# Antibody variants against the C2 domain of mouse double C2-like domain-containing protein gamma

Target sequence (residues cited without a prefix): ALGTLEFTLLFDEDNSALHCTAHRAKGLKPPAAGSVDTYVKANLLPGASKASQLRTRTVRGTREPVWEETLTYHGFTCQDAGRKTLRLCVCEDSRLRRRRRGPPLGELRVPLRKLVPNRARSFDICL

Starting antibody Fv (heavy chain H: and light chain L:, each numbered sequentially): VH: QVQLVQSGAEVKKPGSSVKVSCKASGGNFEKYSISWVRQAPGQGLEYLGEVFVGKGGTNYNKKFKGRVTITADKSTSTAYMELSSLRSEDTAVYYCARAGDVFDPTQPYPYYWGQGTMVTVSS VL: DVVMTQSPLSLPVTLGQPASISCRSSQSLQFSEGIYSLNWFQQRPGQSPRRLIYKASNRVSGVPDRFSGSGSGTDFTLKISRVEAEDVGVYYCMQSMQLPKTFGQGTKLEIK

Folding the sequences together gives this model.
């Protein structure tokens, strides 16, 4: 197990937006021992690019970070929900420690077709 | 709660531009899009586009591509719609609109509209 | 673009009688099982529009229960069980399945 990530998705249909609130993670297992500086990175698949990638701020010095930060995709429609999958990654911020970027500490994918417009859905699932 | 107040009526000549403002109060302006819809006299409603205030992106109806620019000013909580190369068929009431607060489970479905701004294009 | 077609375009109704307005889309508005991206708006004379119905059949809070929506796929209906004087105005369906959002032509409801 790579830990868990707690987040909430809200398809804001009238504003053509998908809100993803990254709440917290627990039980993270970084490659090196000790605490870790982390952020959550989000992509919509297929069609993701660096320009469309969203991320949270970095929370330092913990394996149980709390971001409580909302990432929002604009121009998101019911058609997109039927075609796209959200990829969330918990990543170590190696720039603060002058290390090269390694692989994510964990990731998950959520198909978006099952969302109900204007109804928040919370997740607490394994990475 | 959410209120949208638009600028006053405008009379314009063909070929010129008009810029209509929409001041929002209530809620977190940066979390929402502001949409623009127009209604020619005696006609139906027509969607022009929207601006996503927090990230700055826009989406435009292709019918108006190149002529409409929609922007937002976070510091004044005001959205703007500018329509260029005006023609007589652009004579209409222009509305701004915003959905209800989706983060409040009692209010996600009201649709808030400004009072409308009449733009008359005549030679 | 999704084309929305309403009928009738003009609907004279006797006070207290039912009214029915049809809306047809050029593409399915089904988002998921039982959920349709179809809205109904009312515009009273001289006023801004307001939403009556969302997701094809759900009334917005504060909308009288004489208004009901139904339909699926590409065919939708707004019904007013007993028309009152305050119901005079123009009714629009709107799809939000994809951008740009598009409206029907409108149905003008009048008391005869």
């Amino acid at each position: 197990a790579l830990g868990t990530l707690e987040f909430t998705l809200l398809f804001d249909e009238d504003n053509s937006a998908l809100h993803c609130t990254a709440h917290r993670a627990k039980g993270l297992k970084p490659p090196a021992a000790g605490s870790v500086d982390t952020y959550v990175k989000a992509n919509l698949l297929p069609g993701a690019s660096k320009a469309s990638q969203l991320r949270t701020r970095t929370v330092r010095g913990t394996r149980e970070p709390v971001w409580e930060e909302t990432l929002t995709y604009h121009g998101f429609t019911c058609q997109d929900a039927g075609r796209k999958t959200l990829r969330l990654c918990v990543c170590e911020d190696s720039r603060l420690r002058r290390r090269r970027r390694g692989p994510p500490l964990g990731e998950l994918r959520v198909p978006l077709r099952k969302l109900v417009p204007n109804r928040a859905r919370s997740f607490d699932i394994c990475l | 709660q959410v209120q949208l107040v638009q600028s006053g009526a405008e009379v314009k000549k063909p070929g010129s531009s008009v810029k209509v403002s929409c001041k929002a109060s209530g809620g977190n302006f940066e979390k929402y899009s502001i949409s623009w819809v127009r209604q020619a006299p005696g006609q139906g409603l027509e969607y022009l586009g929207e601006v996503f205030v927090g990230k700055g992106g826009t989406n435009y109806n292709k019918k108006f591509k190149g002529r409409v620019t929609i922007t937002a000013d976070k510091s004044t909580s005001t959205a703007y719609m500018e329509l260029s190369s005006l023609r007589s068929e652009d004579t209409a009431v222009y509305y701004c609109a915003r959905a209800g607060d989706v983060f409040d489970p009692t209010q996600p479905y009201p649709y808030y509209w400004g009072q409308g701004t009449m733009v008359t294009v005549s030679s | 673009d999704v084309v929305m077609t309403q009928s009738p375009l003009s609907l004279p109704v006797t006070l207290g009688q039912p009214a029915s307005i049809s809306c047809r889309s050029s593409q399915s508005l089904q988002f998921s099982e039982g959920i349709y991206s179809l809205n109904w708006f009312q515009q009273r004379p001289g006023q801004s529009p307001r939403r009556l119905i969302y997701k094809a059949s759900n009334r917005v809070s504060g909308v009288p229960d004489r208004f009901s929506g139904s339909g699926s796929g590409t065919d939708f209906t707004l019904k007013i069980s007993r028309v009152e004087a305050e119901d005079v105005g123009v009714y629009y369906c709107m799809q939000s399945m994809q951008l740009p959002k598009t409206f029907g032509q409108g149905t003008k409801l009048e008391i005869k």

All structures, and all verdicts on whether a change strengthens, weakens or maintains binding, are computed rather than measured.

## L:Ser32 to Asp and L:Lys101 to Gln

With aspartate in CDR-L1 and glutamine in CDR-L3, this design ranks far worse than the start, which remains the working design. L:Lys101 originally hydrogen-bonds to the backbone of target Asp14, while L:Ser32 only grazes Arg113. The variant cannot be placed reliably, so its contacts are unknown. Both changes make the antibody more negative, which may suit the acidic stretch from Asp12 to Asp14 poorly.

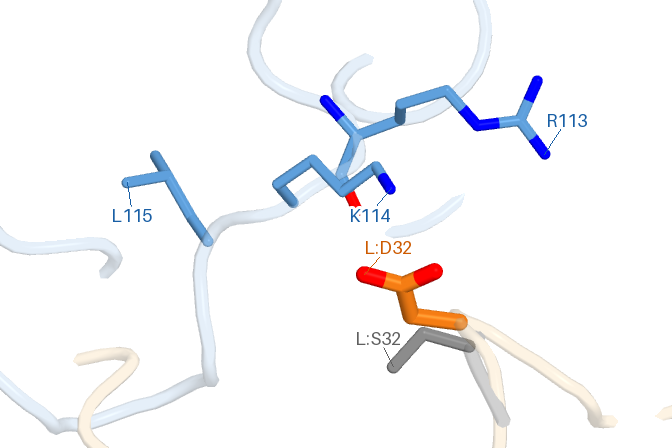
L:Ser32 to Asp overlaid on the working design's pose, with the old side chain gray, the new one orange, and target Arg113, Lys114 and Leu115 blue. Only one of the repeated predictions is pictured each time, with dashes for its possible hydrogen bonds; a bond that most other predictions lack is treated as absent in the text.

## H:Ser33 to Lys and H:Phe52 to Trp

Enlarging these CDR-H1 and CDR-H2 residues together is predicted to be deleterious, and neither change is kept. In the working design, H:Ser33 hydrogen-bonds to Asn15, and H:Phe52 rests against Ser16 and His74. Larger side chains could crowd this patch, although no dependable model of the new complex is available to show it.

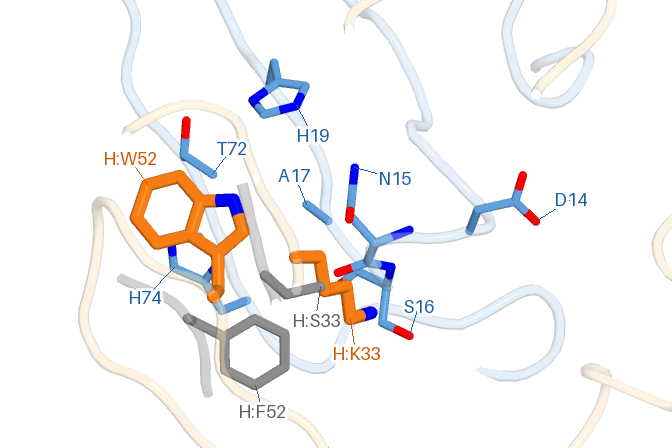
H:Ser33 to Lys and H:Phe52 to Trp overlaid on the working design's pose, near target Asn15, Ser16 and His74.

## H:Ser33 to Lys and H:Tyr111 to Ser

The same lysine, paired with serine in CDR-H3, gives a poorer predicted binder that is also set aside. The changes replace the small hydrogen-bonding partner of Asn15 and remove a ring that lies against Asp14. The new geometry is uncertain. Lysine is a plausible liability, being common to both designs, but its effect is not isolated.

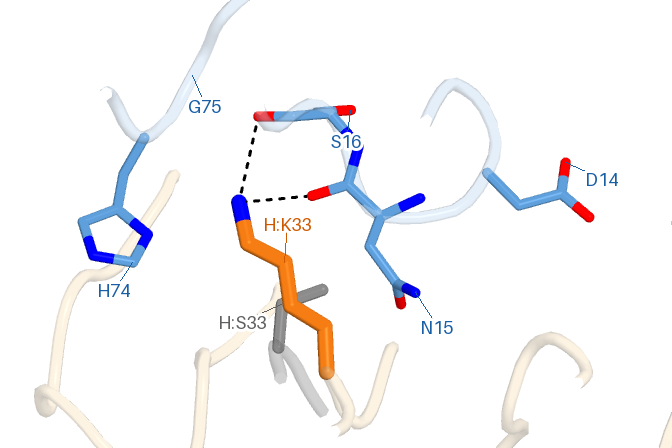
H:Ser33 to Lys, with target Asp14, Asn15 and Ser16.

## H:Tyr32 to Ser and H:Pro108 to Gln

The design with serine in CDR-H1 and glutamine in CDR-H3 is superior by the score and becomes the working design. H:Pro108 scarcely reaches Asn118, whereas glutamine lies against that loop residue and hydrogen-bonds to its backbone. Position H:32 stays marginal to Asn15 with either side chain. The new amide offers the more visible explanation, though the serine may also contribute.

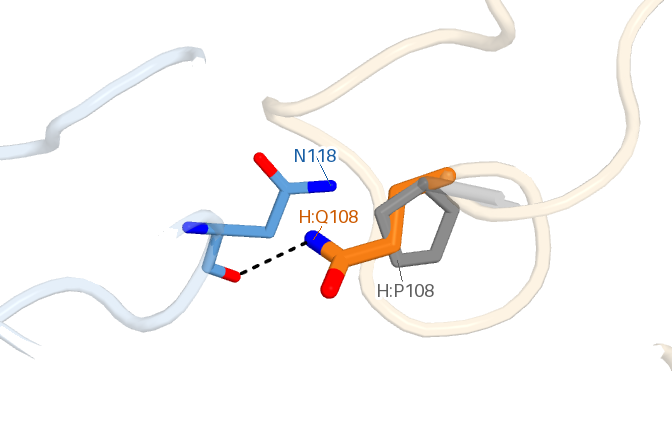
H:Pro108 to Gln beside target Asn118.

## H:Gln108 to Asn and L:Ser37 to Tyr

Shortening the CDR-H3 amide while placing tyrosine in CDR-L1 ranks far worse, so the working design stands. Beforehand, H:Gln108 reaches the Asn118 backbone and L:Ser37 hydrogen-bonds to Glu13. Asparagine may fall short, and a phenol ring may not fit where serine does, but the variant's placement is too uncertain to confirm either idea.

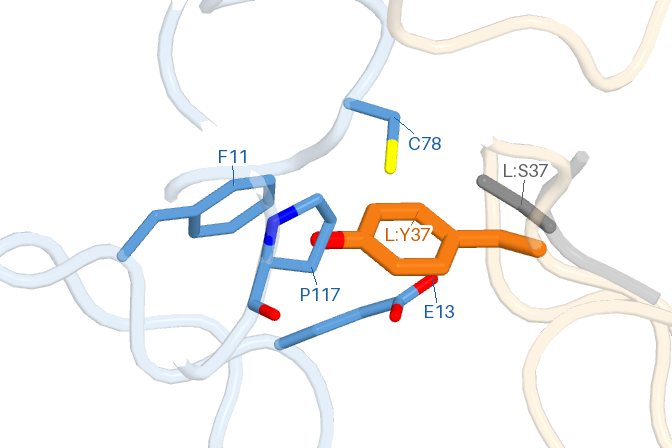
L:Ser37 to Tyr overlaid on the working design's pose, among target Phe11, Glu13, Cys78 and Pro117.

## H:Phe52 to Ser and L:Met97 to Ile

Serine in CDR-H2 with isoleucine in CDR-L3 is inferior by the score and is not carried forward. H:Ser52 keeps contact with His74 and adds a hydrogen bond to it. L:Ile97 still touches Cys78 and pairs its backbone with that of Gln79, but lacks methionine's backbone bond to Cys78. The new bond may not repay the lost aromatic surface, or the branched isoleucine may disturb the backbone pairing.

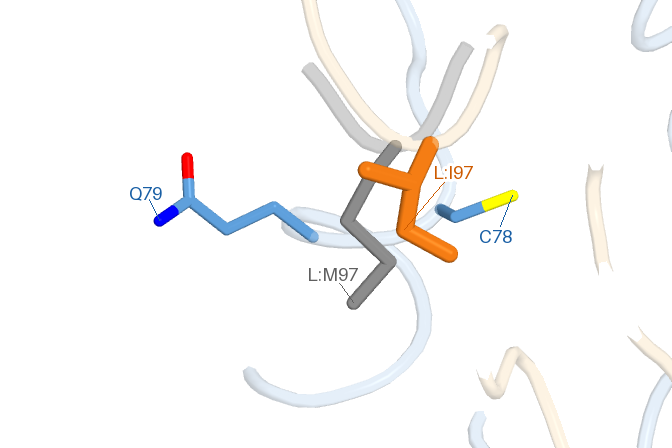
L:Met97 to Ile, with target Cys78 and Gln79.

## H:Tyr109 to Arg and L:Ile35 to Tyr

Arginine in CDR-H3 and tyrosine in CDR-L1 yield a better predicted binder, and both enter the working design. Where H:Tyr109 leans on Asn118, arginine forms salt bridges with Glu13 and Asp14. L:Ile35 only skims Val116 and Pro117, whereas tyrosine lies against Glu13 and Pro117 and hydrogen-bonds to Glu13.

Both changes thus supply partners for the acidic loop. Elsewhere, L:Gln98 gains a hydrogen bond to Gln79. Together these gains apparently outweigh the loss of contact between H:Gln108 and Asn118, and between H:Phe103 and His19.

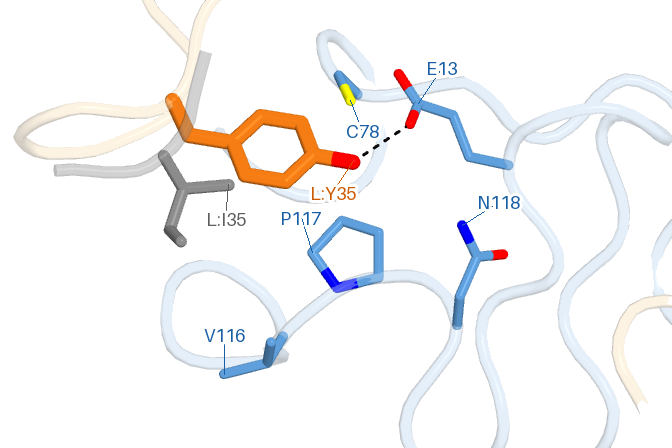
L:Ile35 to Tyr, with target Glu13, Val116 and Pro117.

## H:Ala99 to Arg and L:Leu99 to Thr

Another arginine in CDR-H3, combined with threonine in CDR-L3, is predicted to be strongly deleterious, and the pair is dropped. H:Ala99 sits directly against Asp14, while L:Leu99 covers Gly75 and Thr77. No trustworthy arrangement emerges for the variant. Arginine may lack room despite its complementary charge, and threonine offers less nonpolar surface than leucine.

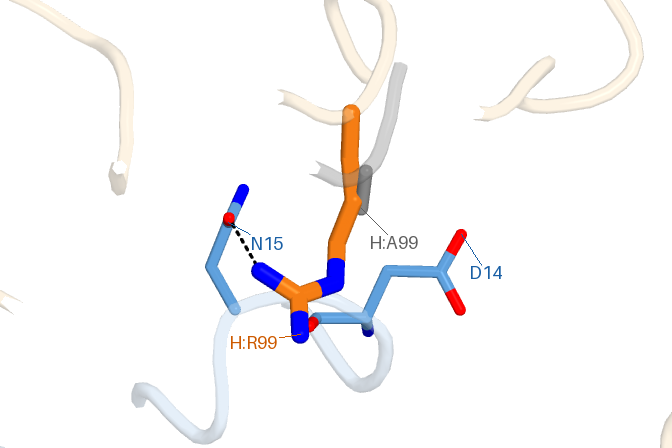
H:Ala99 to Arg beside target Asp14 and Asn15.

## H:Arg109 to Tyr and L:Met97 to Phe

Returning tyrosine to CDR-H3 and putting phenylalanine in CDR-L3 ranks worse, leaving the working design unchanged. The salt bridges from H:109 to Glu13 and Asp14 give way to a glancing contact with Asn118. L:Phe97 preserves methionine's contacts with Thr77, Cys78 and Gln79, so the lost charge is the likelier cause. Gains elsewhere, including a hydrogen bond from H:Asn59 to the Gly75 backbone, do not appear to compensate.

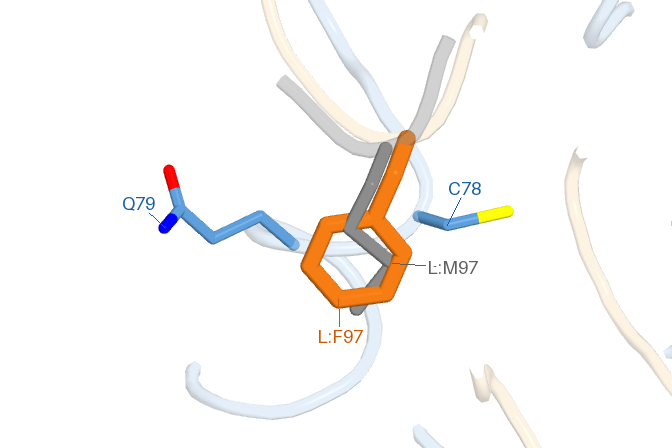
L:Met97 to Phe, with target Cys78 and Gln79.

## H:Lys31 to Arg and H:Val102 to Ala

Arginine in CDR-H1 and alanine in CDR-H3 are jointly predicted to be beneficial and join the working design. Alanine retains valine's contacts with Leu10, Asp12 and Asn118, and its backbone now hydrogen-bonds to Asp12. H:Arg31, like lysine, stays at the fringe of Asp12 and Asn15.

Nearby, the H:Gly100 backbone bonds to Asn15, H:Phe103 regains His19 and H:Gln107 meets Asn118, although L:Met97 loses its packing against Gln79. A smaller side chain may let CDR-H3 settle closer, but the changes are not assessed separately.

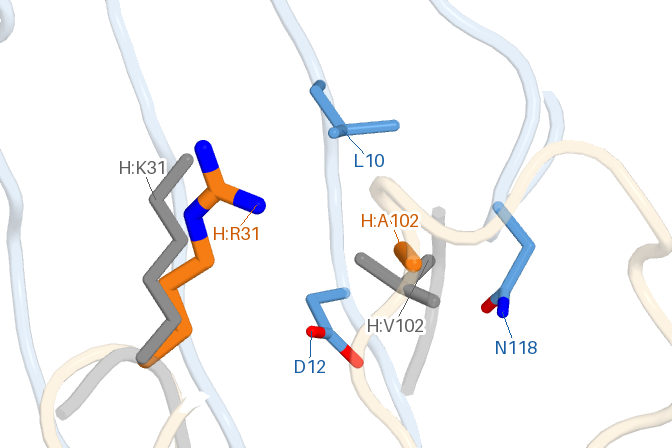
H:Val102 to Ala and H:Lys31 to Arg, with target Leu10, Asp12 and Asn118.

## H:Arg109 to Tyr and L:Phe31 to Tyr

Tyrosines at these CDR-H3 and CDR-L1 positions make a much poorer predicted binder, which is not retained. L:Tyr31 stays against Cys78, Ala81 and Pro117 and adds hydrogen bonds to the backbones of Leu112, Arg113 and Leu115. H:Tyr109 again forfeits the salt bridges to Glu13 and Asp14. The added bonds seem unable to replace that charge pairing, and burying a hydroxyl may carry its own cost.

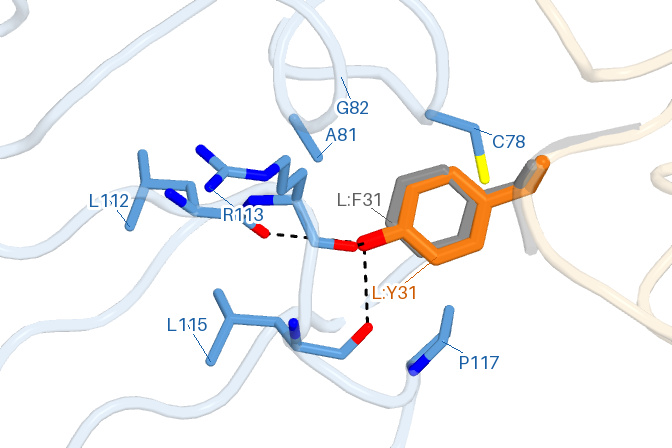
L:Phe31 to Tyr among target Cys78, Ala81, Leu112, Arg113, Leu115 and Pro117.

## H:Gly57 to Asn and L:Tyr35 to Phe

With asparagine in CDR-H2 and phenylalanine in CDR-L1, the design is far inferior by the score and is discarded. L:Phe35 keeps the ring contacts with Glu13 and Pro117 but has no hydroxyl to bond to Glu13. H:57 remains peripheral to His74, yet hydrogen bonds from H:Glu50 to Ser16 and from H:Ser33 to the Asn15 backbone disappear. The missing hydroxyl, a shift in CDR-H2 on replacing glycine, or both could be responsible.

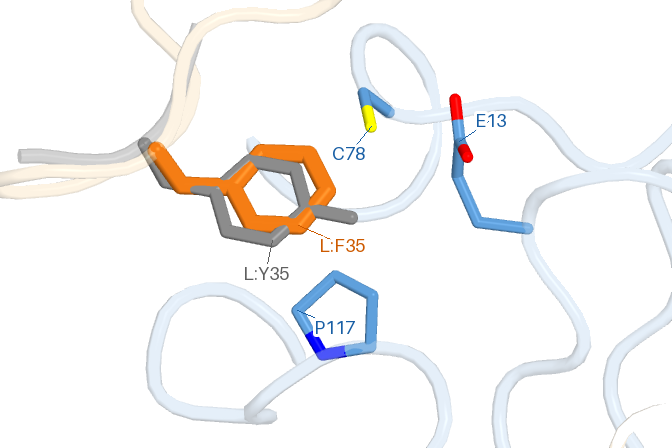
L:Tyr35 to Phe, with target Glu13, Cys78 and Pro117.

## H:Ser32 to Arg and H:Arg109 to Phe

Adding arginine to CDR-H1 while exchanging it for phenylalanine in CDR-H3 ranks far worse, and neither change is adopted. H:Phe109 maintains contact with Asn118 but cannot pair with the charges of Glu13 and Asp14, and the H:Ala102 backbone bond to Asp12 is also lost. H:Arg32, like serine, merely brushes Asn15. Net charge is unchanged, which suggests that where the positive charge sits matters.

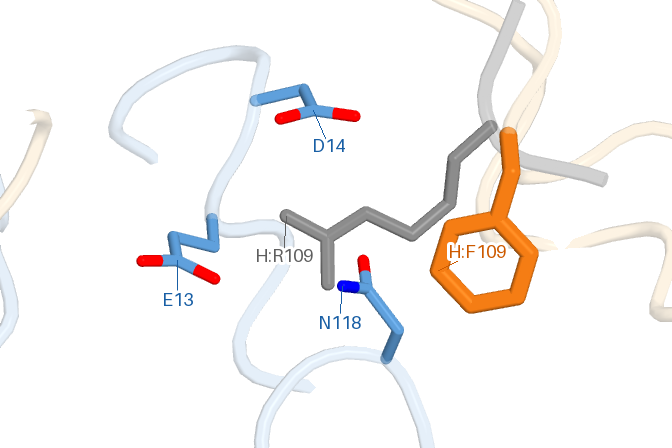
H:Arg109 to Phe, with target Glu13, Asp14 and Asn118.

## L:Ser37 to Arg and L:Leu99 to Val

Arginine in CDR-L1 with valine in CDR-L3 is predicted to be highly deleterious, so the working design is kept. The changes replace a hydroxyl bonded to Glu13 and shorten the side chain lying on Gly75 and Thr77. The resulting contacts cannot be assigned with confidence. Crowding at L:37 would fit both this result and the tyrosine variant, as reduced reach at L:99 would fit both valine and threonine.

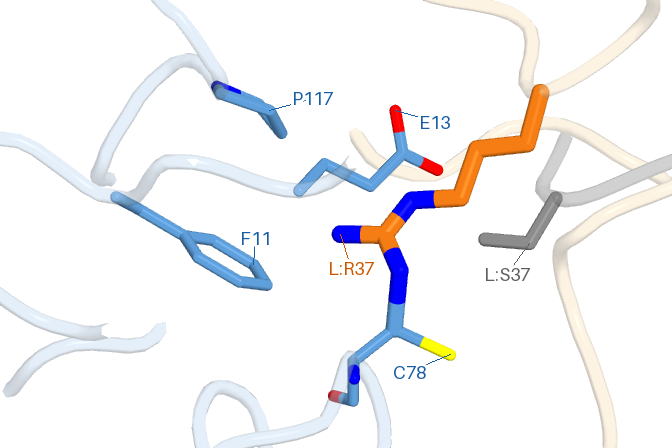
L:Ser37 to Arg among target Phe11, Glu13, Cys78 and Pro117.

## The resulting design and the target's preferences

The best design overall combines H:Lys31 to Arg, H:Tyr32 to Ser, H:Val102 to Ala, H:Pro108 to Gln, H:Tyr109 to Arg and L:Ile35 to Tyr. It ranks far better than the start, and its interface is modelled with confidence.

Its sequence is: VH: QVQLVQSGAEVKKPGSSVKVSCKASGGNFERSSISWVRQAPGQGLEYLGEVFVGKGGTNYNKKFKGRVTITADKSTSTAYMELSSLRSEDTAVYYCARAGDAFDPTQQRPYYWGQGTMVTVSS VL: DVVMTQSPLSLPVTLGQPASISCRSSQSLQFSEGYYSLNWFQQRPGQSPRRLIYKASNRVSGVPDRFSGSGSGTDFTLKISRVEAEDVGVYYCMQSMQLPKTFGQGTKLEIK

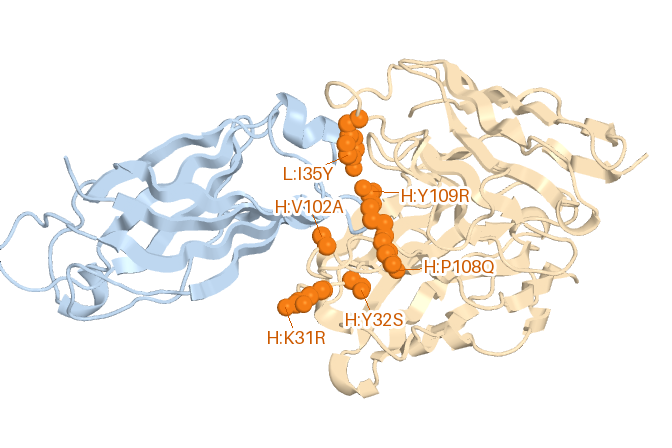
The whole complex, with the target pale blue, the antibody pale orange and side chains that differ from the start as orange spheres.

The predictions chiefly favor well-placed partners for target Glu13 and Asp14. H:Arg109 bridges both, framework residue L:Arg51 pairs with Asp14, and L:Tyr35, L:Ser37 and L:Ser96 hydrogen-bond to Glu13. Close to this loop, small residues appear preferable at H:33, H:99, H:102 and L:37.

Around that polar centre, the favored design places nonpolar side chains: H:Phe103 on Leu10 and His19, H:Phe52 on Ala17, Thr72 and His74, L:Phe31 on Cys78, Ala81 and Pro117, L:Met97 on Cys78, and L:Leu99 on Gly75 and Thr77. Hydrogen bonds link H:Glu50 to Ser16, H:Gln107 to Asn118 and L:Gln98 to Gln79.

Because the changes come in pairs, preferences at single positions remain inferences. With that limit, the predictions disfavor an aromatic residue in place of H:Arg109, loss of the L:Tyr35 hydroxyl, shorter side chains at L:99, and bulky ones at H:33, H:99 or L:37, even when their charge complements the target.